The target is nucleotide exchange factor GrpE from Chitinophagaceae.

Target sequence: MAPAFYIVNKYPIMPQHLWIKMANLVFELEKKLSTSQPSTGIVRNIDRMKTVLEEAGLLLLNPLGEPYNEARTDLEASITGEATGKLHVLDVIKPIVYTQQEGSRSLLQKGVVIVGNK

Starting nanobody, numbered sequentially along the chain: DVQLVESGGGLVQPGGSLRLSCAASGRISSIKSMGWFRQAPGKEREFIGAILLRPKLPYYALSEKGRFTISRDNSKNTLYLQMNSLRPEDTAVYYCAAGMQAGMGERLFMYWGQGTLVTVSS

Predicted complex (target, then binder):
């Protein structure tokens, strides 16, 4: 059994996998709301949730639009269309998640993406 | 909205250092991250690094090798890029950018400065 990786900054200790699950839910919520022009209050609540995750030591990165190649170790990619020329991230299913503790940064979750030609 | 103005670019010799500044004004309370991109002649614009505004947390392109440091002065709403050990291949137009999500892709940055030229040459 892998030991629970606790984030001990400003919040009660919680297992790392629960922090990652929370990060994925907040990311999915923000993505779903981006197409609906949510109210300012909703946008603020999402921002506050993201801030809590970041204060807990998680860095969530959205790789949308980034160049892709097989040397990337931070992404789990599914290719759509012809895989020729310059590939880019077309859709993001899960964000890239890092932890930053005591000056170090570790990859906790690869981004789950769909890549293809622009 | 948000206006970004870069300054500090110029000519510098190889091995030298340069600090770029980006002054932000307008509705900056809505901004989640501020960062730096650069575009060398004939190349696509590439991400260098950015900083989350709350908490103050820098992050960098995977290719970044530690020569560049991003910082921010909250009291002045100014973003900095410290560039050390400059090389001719660092010659580019450097852009300040701001967005509402953390990430490295241009699509996540909604506001852009006009750029400042850095030339590294003997």
């Amino acid at each position: 059994m892998a030991p629970a990786f606790y984030i001990v900054n400003k919040y009660p200790i919680m297992p790392q996998h629960l922090w990652i699950k929370m990060a994925n839910l907040v990311f999915e919520l923000e993505k779903k709301l981006s197409t609906s022009q949510p109210s300012t209050g909703i946008v603020r609540n999402i921002d506050r949730m993201k801030t809590v995750l970041e204060e807990a030591g998680l860095l969530l990165l959205n790789p949308l639009g980034e160049p892709y190649n097989e040397a990337r170790t931070d992404l789990e990619a599914s290719i759509t269309g012809e895989a020729t020329g310059k590939l880019h991230v077309l859709d993001v299913i899960k964000p890239i998640v890092y932890t930053q503790q005591e000056g170090s940064r570790s990859l906790l979750q690869k981004g789950v993406v769909i890549v293809g030609n622009k | 909205d948000v206006q970004l103005v870069e300054s500090g670019g110029g000519l510098v010799q190889p091995g030298g250092s340069l600090r770029l500044s980006c002054a932000a004004s307008g509705r900056i309370s809505s901004i989640k991250s501020m960062g730096w991109f650069r575009q060398a002649p004939g190349k696509e614009r590439e991400f260098i690094g950015a900083i989350l505004l709350r908490p103050k947390l820098p992050y960098y392109a995977l290719s970044e090798k530690g020569r560049f440091t991003i910082s921010r002065d909250n009291s002045k709403n100014t973003l900095y890029l410290q560039m050390n050990s400059l090389r001719p291949e660092d010659t580019a137009v450097y852009y300040c950018a701001a967005g509402m999500q953390a990430g490295m892709g241009e699509r996540l940055f909604m506001y852009w400065g006009q750029g400042t030229l850095v030339t590294v040459s003997s």

Every structure here, and every verdict on binding, is computed rather than measured.

If aspartates are engineered into the binder in place of Leu57 in CDR2 and Gly103 in CDR3, the target is predicted to find it a looser partner. Neither this candidate nor the starting design has a reliable modelled placement, so contacts cannot explain the drop. The starting design remains the parent, the best design so far.

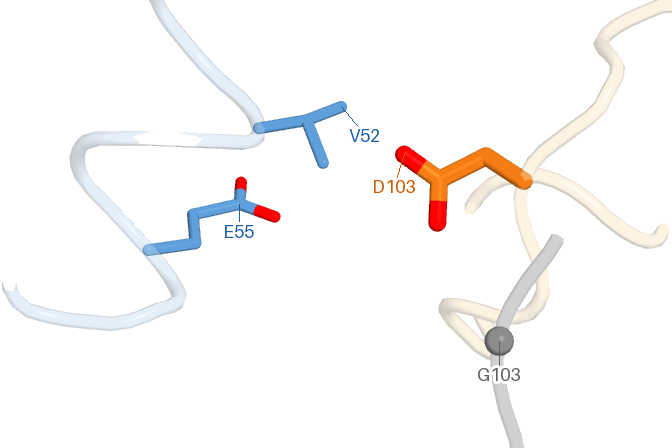
Aspartate in place of Gly103 near target Val52 and Glu55, with the old binder laid onto the new pose (old side chain gray, new orange, target residues blue). In every panel, a dashed line is a polar contact in that particular model; the text counts only contacts that most of the models share.

The next candidate has tyrosine in place of Lys32 in CDR1 and valine in place of Pro55 in CDR2. Its predicted hold on the target is far tighter. A defined pose emerges against a target helix: Tyr32 lies against target Lys50 and Glu54 and hydrogen-bonds to the glutamate, which Val55 also touches. An aromatic ring can rest on the hydrocarbon stems of charged residues while its hydroxyl reaches a polar partner, though the credit cannot be divided between the edits. Both are carried forward.

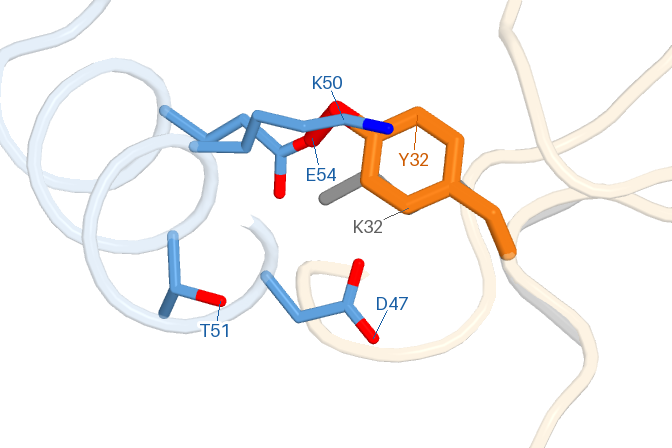
Tyrosine in place of Lys32, with target Asp47, Lys50, Thr51 and Glu54.

With tryptophan in place of Tyr32, aspartate in place of Ala102 and phenylalanine in place of Met104, computed affinity falls far below the parent's. In the parent, Tyr32 holds the helix while the backbones of CDR3 residues Ala102 and Met104 hydrogen-bond to target Asn62 and Glu66, respectively. The candidate has no dependable pose, perhaps because both patches are disturbed at once.

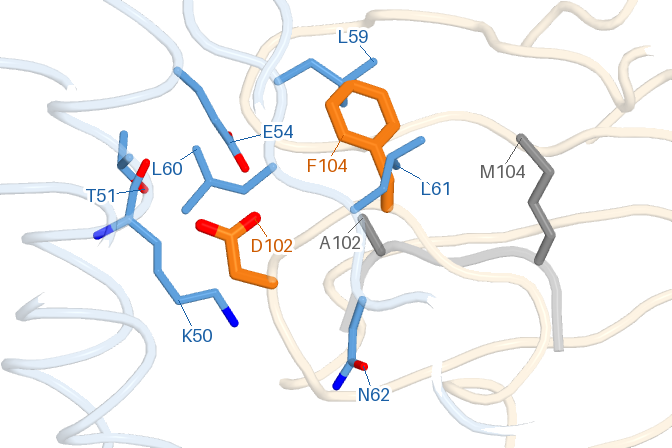
Phenylalanine in place of Met104 and aspartate in place of Ala102, laid onto the parent's pose near target Leu59 through Asn62.

The predicted consequence of aspartate in place of Val55, isoleucine in place of Leu57 and tyrosine in place of Gly105 is greatly weakened binding. The parent's Val55 rests on target Glu54, its Leu57 meets target Leu59 and Gln100, and its Gly105 grazes target Leu64 and Glu66. The candidate cannot be placed with confidence. Repulsion between the new aspartate and Glu54 is one plausible cause.

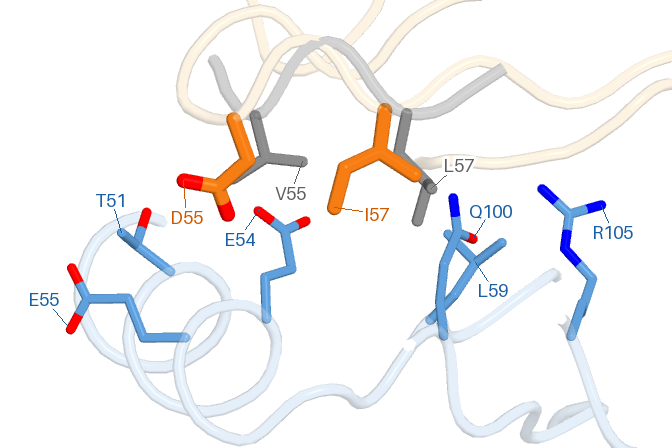
Isoleucine in place of Leu57 and aspartate in place of Val55, near target Glu54, Glu55, Leu59 and Gln100.

The interaction between the target and a candidate with lysine in place of Tyr32, threonine in place of Arg54 and histidine in place of Ala102 is expected to suffer badly. The edits remove both the ring lying on target Lys50 and Glu54 and the arginine lying on target Thr51, and no clear pose survives. Val55 is still present, so it evidently cannot anchor this candidate.

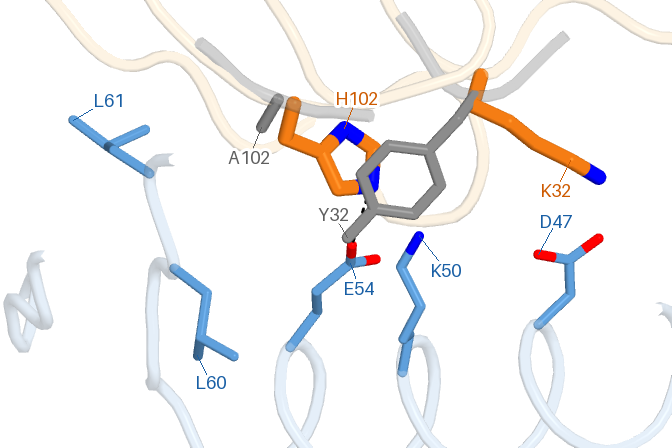
Histidine in place of Ala102 and lysine in place of Tyr32, near target Lys50, Glu54, Leu60 and Leu61.

If the binder receives asparagines in place of Tyr32 and Arg54, plus glutamine in place of Val55, the target is predicted to find it a far looser partner. All three original residues lie against the target helix, and the pose becomes uncertain without them. Amides can form hydrogen bonds, but probably offer too little packing surface here.

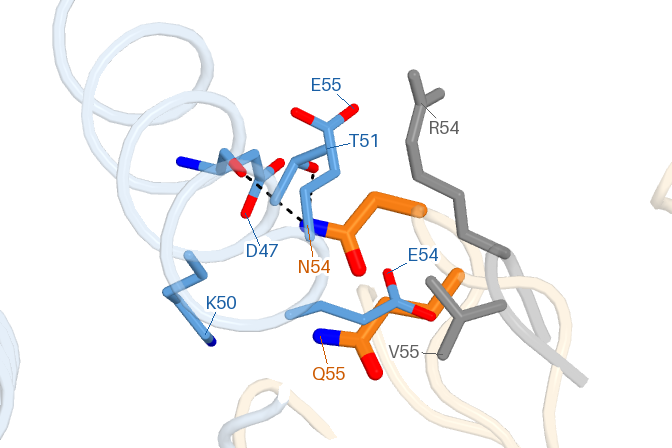
Asparagine in place of Arg54 and glutamine in place of Val55, near target Asp47, Thr51 and Glu54.

The next edit is isoleucine in place of Leu57, alone. The modelled hold is neither tighter nor looser, and the parent stays. Isoleucine keeps the contact with target Gln100 and loses the one with target Leu59, which therefore seems dispensable. This suggests that the earlier loss involving this isoleucine owed more to the accompanying Asp55 or Tyr105.

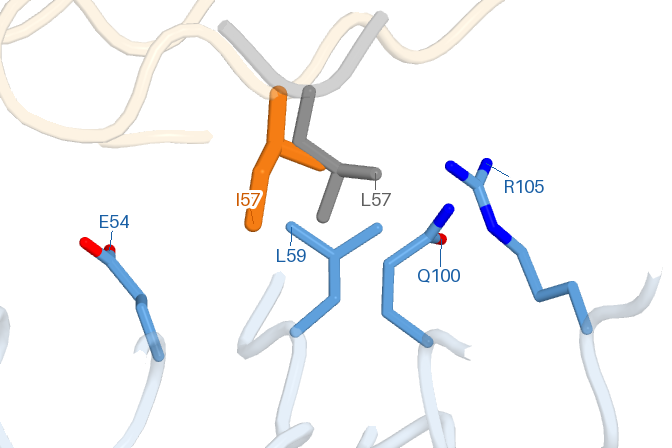
Isoleucine in place of Leu57, with target Glu54, Leu59, Gln100 and Arg105.

With glutamine in place of Arg54 in CDR2, predicted affinity decreases sharply relative to the parent. The arginine rests on target Thr51, and this single edit leaves the binder without a trustworthy pose. Since target Asp47 and Glu54 flank that threonine on the helix, the positive charge may matter as much as the side chain's length.

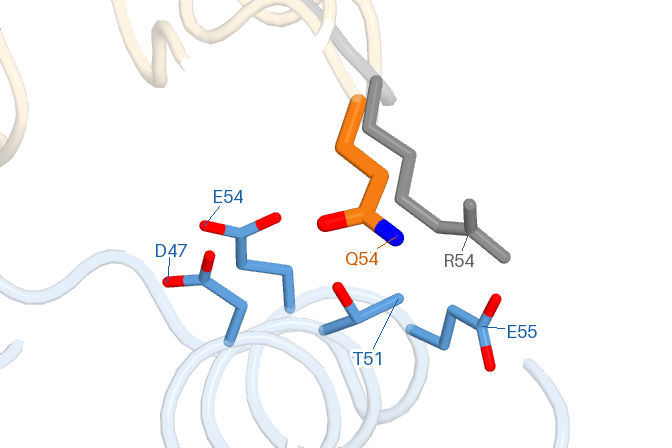
Glutamine in place of Arg54, laid onto the parent's pose near target Asp47, Thr51, Glu54 and Glu55.

The computed consequence of glutamine in place of Arg107 in CDR3 is preserved binding. Both side chains lean on target Leu64, and glutamine adds a hydrogen bond to the backbone of target Gly65 without evident benefit. This arginine's charge appears unnecessary, but the parent is kept.

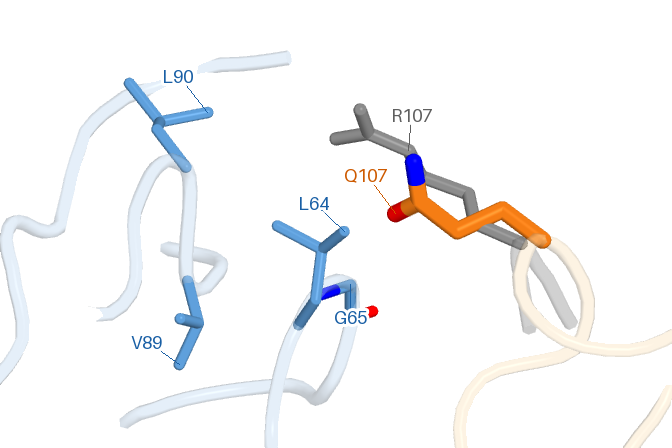
Glutamine in place of Arg107, with target Leu64, Gly65, Val89 and Leu90.

The interaction between the target and the candidate with arginine in place of Met100 is predicted to benefit. Methionine at this CDR3 position offers only a backbone hydrogen bond to target Lys50. Arginine keeps it and adds salt bridges to target Glu30 and Asp47, which apparently outweigh the nearness of Lys50's like charge. The binder's Tyr32 also gains packing against Asp47 and hydrogen bonds to the side chain and backbone of target Thr51. This candidate becomes the parent.

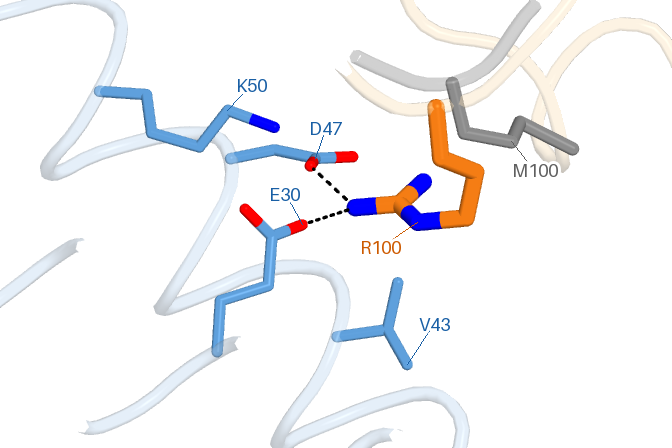
Arginine in place of Met100, with target Glu30, Val43, Asp47 and Lys50.

If asparagine in place of Tyr32, tyrosine in place of Gln101 and asparagine in place of Leu108 are built into this parent, the target is expected to find it a much looser partner. The edits remove Tyr32's ring from the helix, the Gln101 amide that bonds to target Asn62, and the leucine covering target Asn62 and Leu64. No convincing pose remains, and the blame cannot be assigned to one edit.

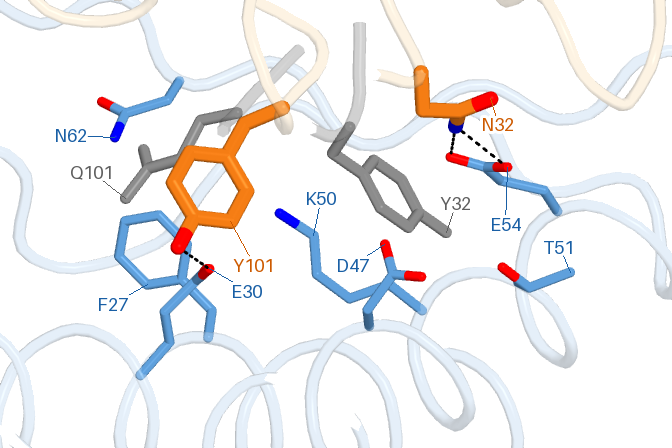
Asparagine in place of Tyr32 and tyrosine in place of Gln101, near target Glu30, Lys50, Glu54 and Asn62.

Another candidate carries phenylalanine in place of Leu57 and methionine in place of Leu108. Its predicted hold is about the same, so neither edit is kept. Phenylalanine only brushes target Gln100 and Glu54, methionine keeps target Asn62 but loses Leu64, and Tyr32 gives up target Asp47 and Thr51. New contacts may compensate: Met104 reaches target Leu61, and the Gly105 backbone bonds to target Glu66.

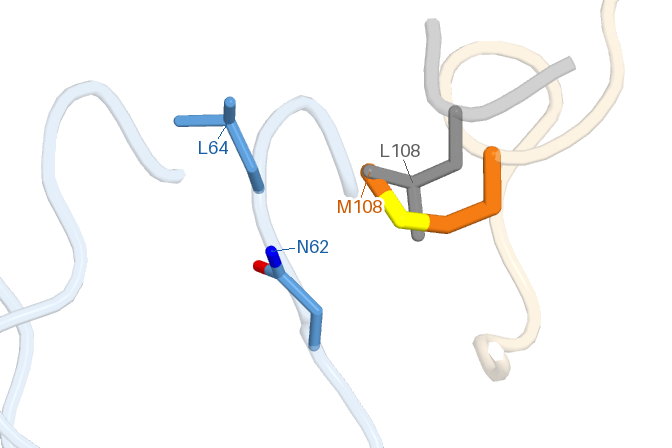
Methionine in place of Leu108, with target Asn62 and Leu64.

With isoleucine in place of Val55, aspartate in place of Lys56 and tyrosine in place of Met104, modelled affinity is lower than the parent's. Isoleucine still meets target Glu54, and binder position 56 has no lasting contact either way. Tyrosine turns methionine's glancing touches into packing against target Leu61 and Glu66, with hydrogen bonds to target Glu66 and Arg105. However, Tyr32 loses target Asp47 and Thr51. That loss, or added negative charge near an acidic helix, may outweigh the gains.

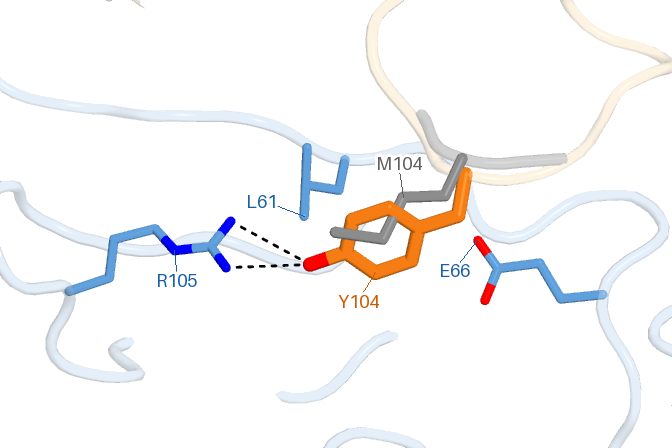
Tyrosine in place of Met104, with target Leu61, Glu66 and Arg105.

The expected consequence of phenylalanine in place of Ala102 is weakened binding. The backbone hydrogen bond with target Asn62 persists, the ring settles on target strand residues Leu59, Leu60 and Leu61, and Arg54 gains a hydrogen bond to target Thr51 and a salt bridge to target Glu54. Yet Tyr32 again loses Asp47 and Thr51. The extra bulk may shift the binder out of its best fit on the helix.

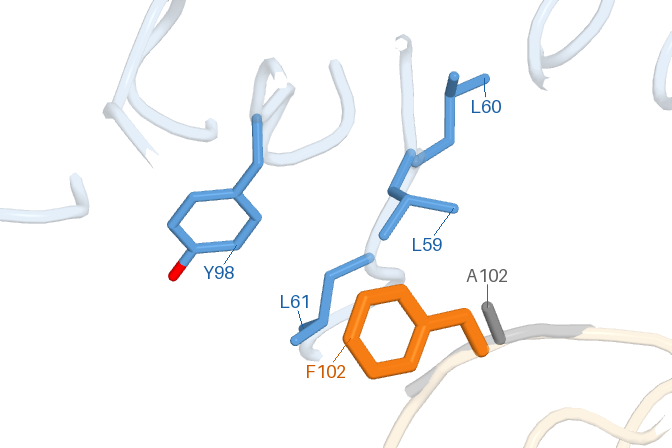
Phenylalanine in place of Ala102, with target Leu59, Leu60, Leu61 and Tyr98.

The interaction between the target and a candidate with valine in place of Ser33 and serines in place of Lys56 and Gly105 is computed to benefit. Where glycine skims target Leu64 and Glu66, Ser105 sits against Gly65 in the same loop, and Arg54 regains packing against target Thr51. Binder positions 33 and 56 make no consistent contact before or after, so any effect there is presumably indirect. No edit is isolated, and all three pass into the new parent.

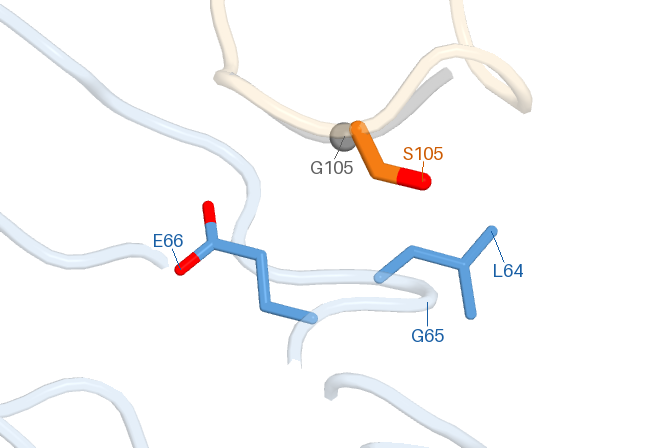
Serine in place of Gly105, with target Leu64, Gly65 and Glu66.

If glutamine is engineered in place of Tyr32, the target is predicted to find the binder a looser partner. Glutamine touches and hydrogen-bonds to target Asp47, but lacks tyrosine's contacts with Lys50, Thr51 and Glu54. Arg54 also loses a salt bridge to Asp47, and new packing by binder Leu52, Gln101 and Met104 does not make up the difference. Tyrosine stays, its advantage probably being its reach across successive helical turns.

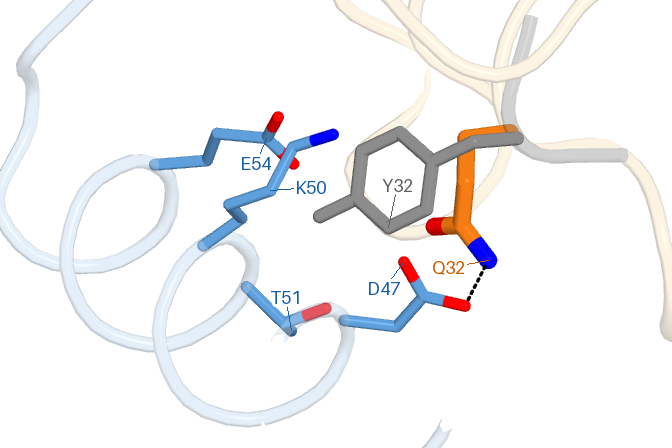
Glutamine in place of Tyr32, with target Asp47, Lys50, Thr51 and Glu54.

The best design overall carries Tyr32, Val33, Val55, Ser56, Arg100 and Ser105. It has a confidently modelled interface and is predicted to bind far better than the start.

Final sequence: DVQLVESGGGLVQPGGSLRLSCAASGRISSIYVMGWFRQAPGKEREFIGAILLRVSLPYYALSEKGRFTISRDNSKNTLYLQMNSLRPEDTAVYYCAAGRQAGMSERLFMYWGQGTLVTVSS

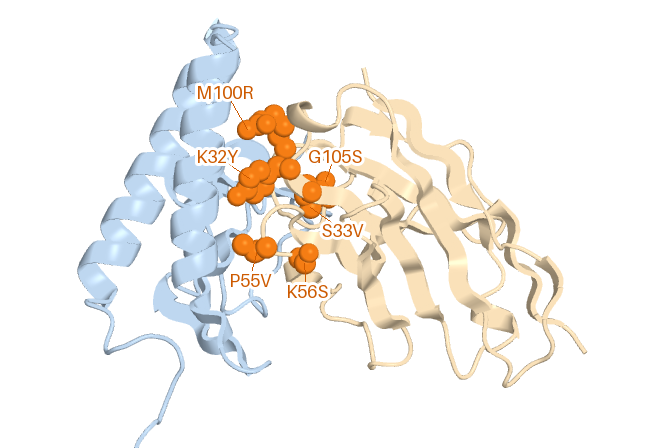
The final complex, with the target pale blue, the binder pale orange and side chains that differ from the start as orange spheres.

The predictions favor a binder that grips the target helix from Asp47 to Glu54. They prefer tyrosine at binder position 32 for combined packing and hydrogen bonding, arginine at 54 beside target Asp47 and Thr51, and arginine at 100 to pair with target Glu30 and Asp47. Nonpolar Leu52 and Val55 cover target Glu54, while the binder's Tyr59 lies on target Leu59 and Leu61.

Along the target loop from Asn62 to Glu66, the favored design has small residues, Ala102 and Ser105, with Gln101 bonding to Asn62 and Arg107 and Leu108 resting on Leu64. Binder positions 57, 107 and 108 tolerate some substitution. The predictions argue against replacing Tyr32 or Arg54, against bulk at 102 and, less certainly, against new aspartates in CDR2 or CDR3. Extra contacts elsewhere bring no predicted gain in the candidates where Tyr32 loses part of its hold on the helix.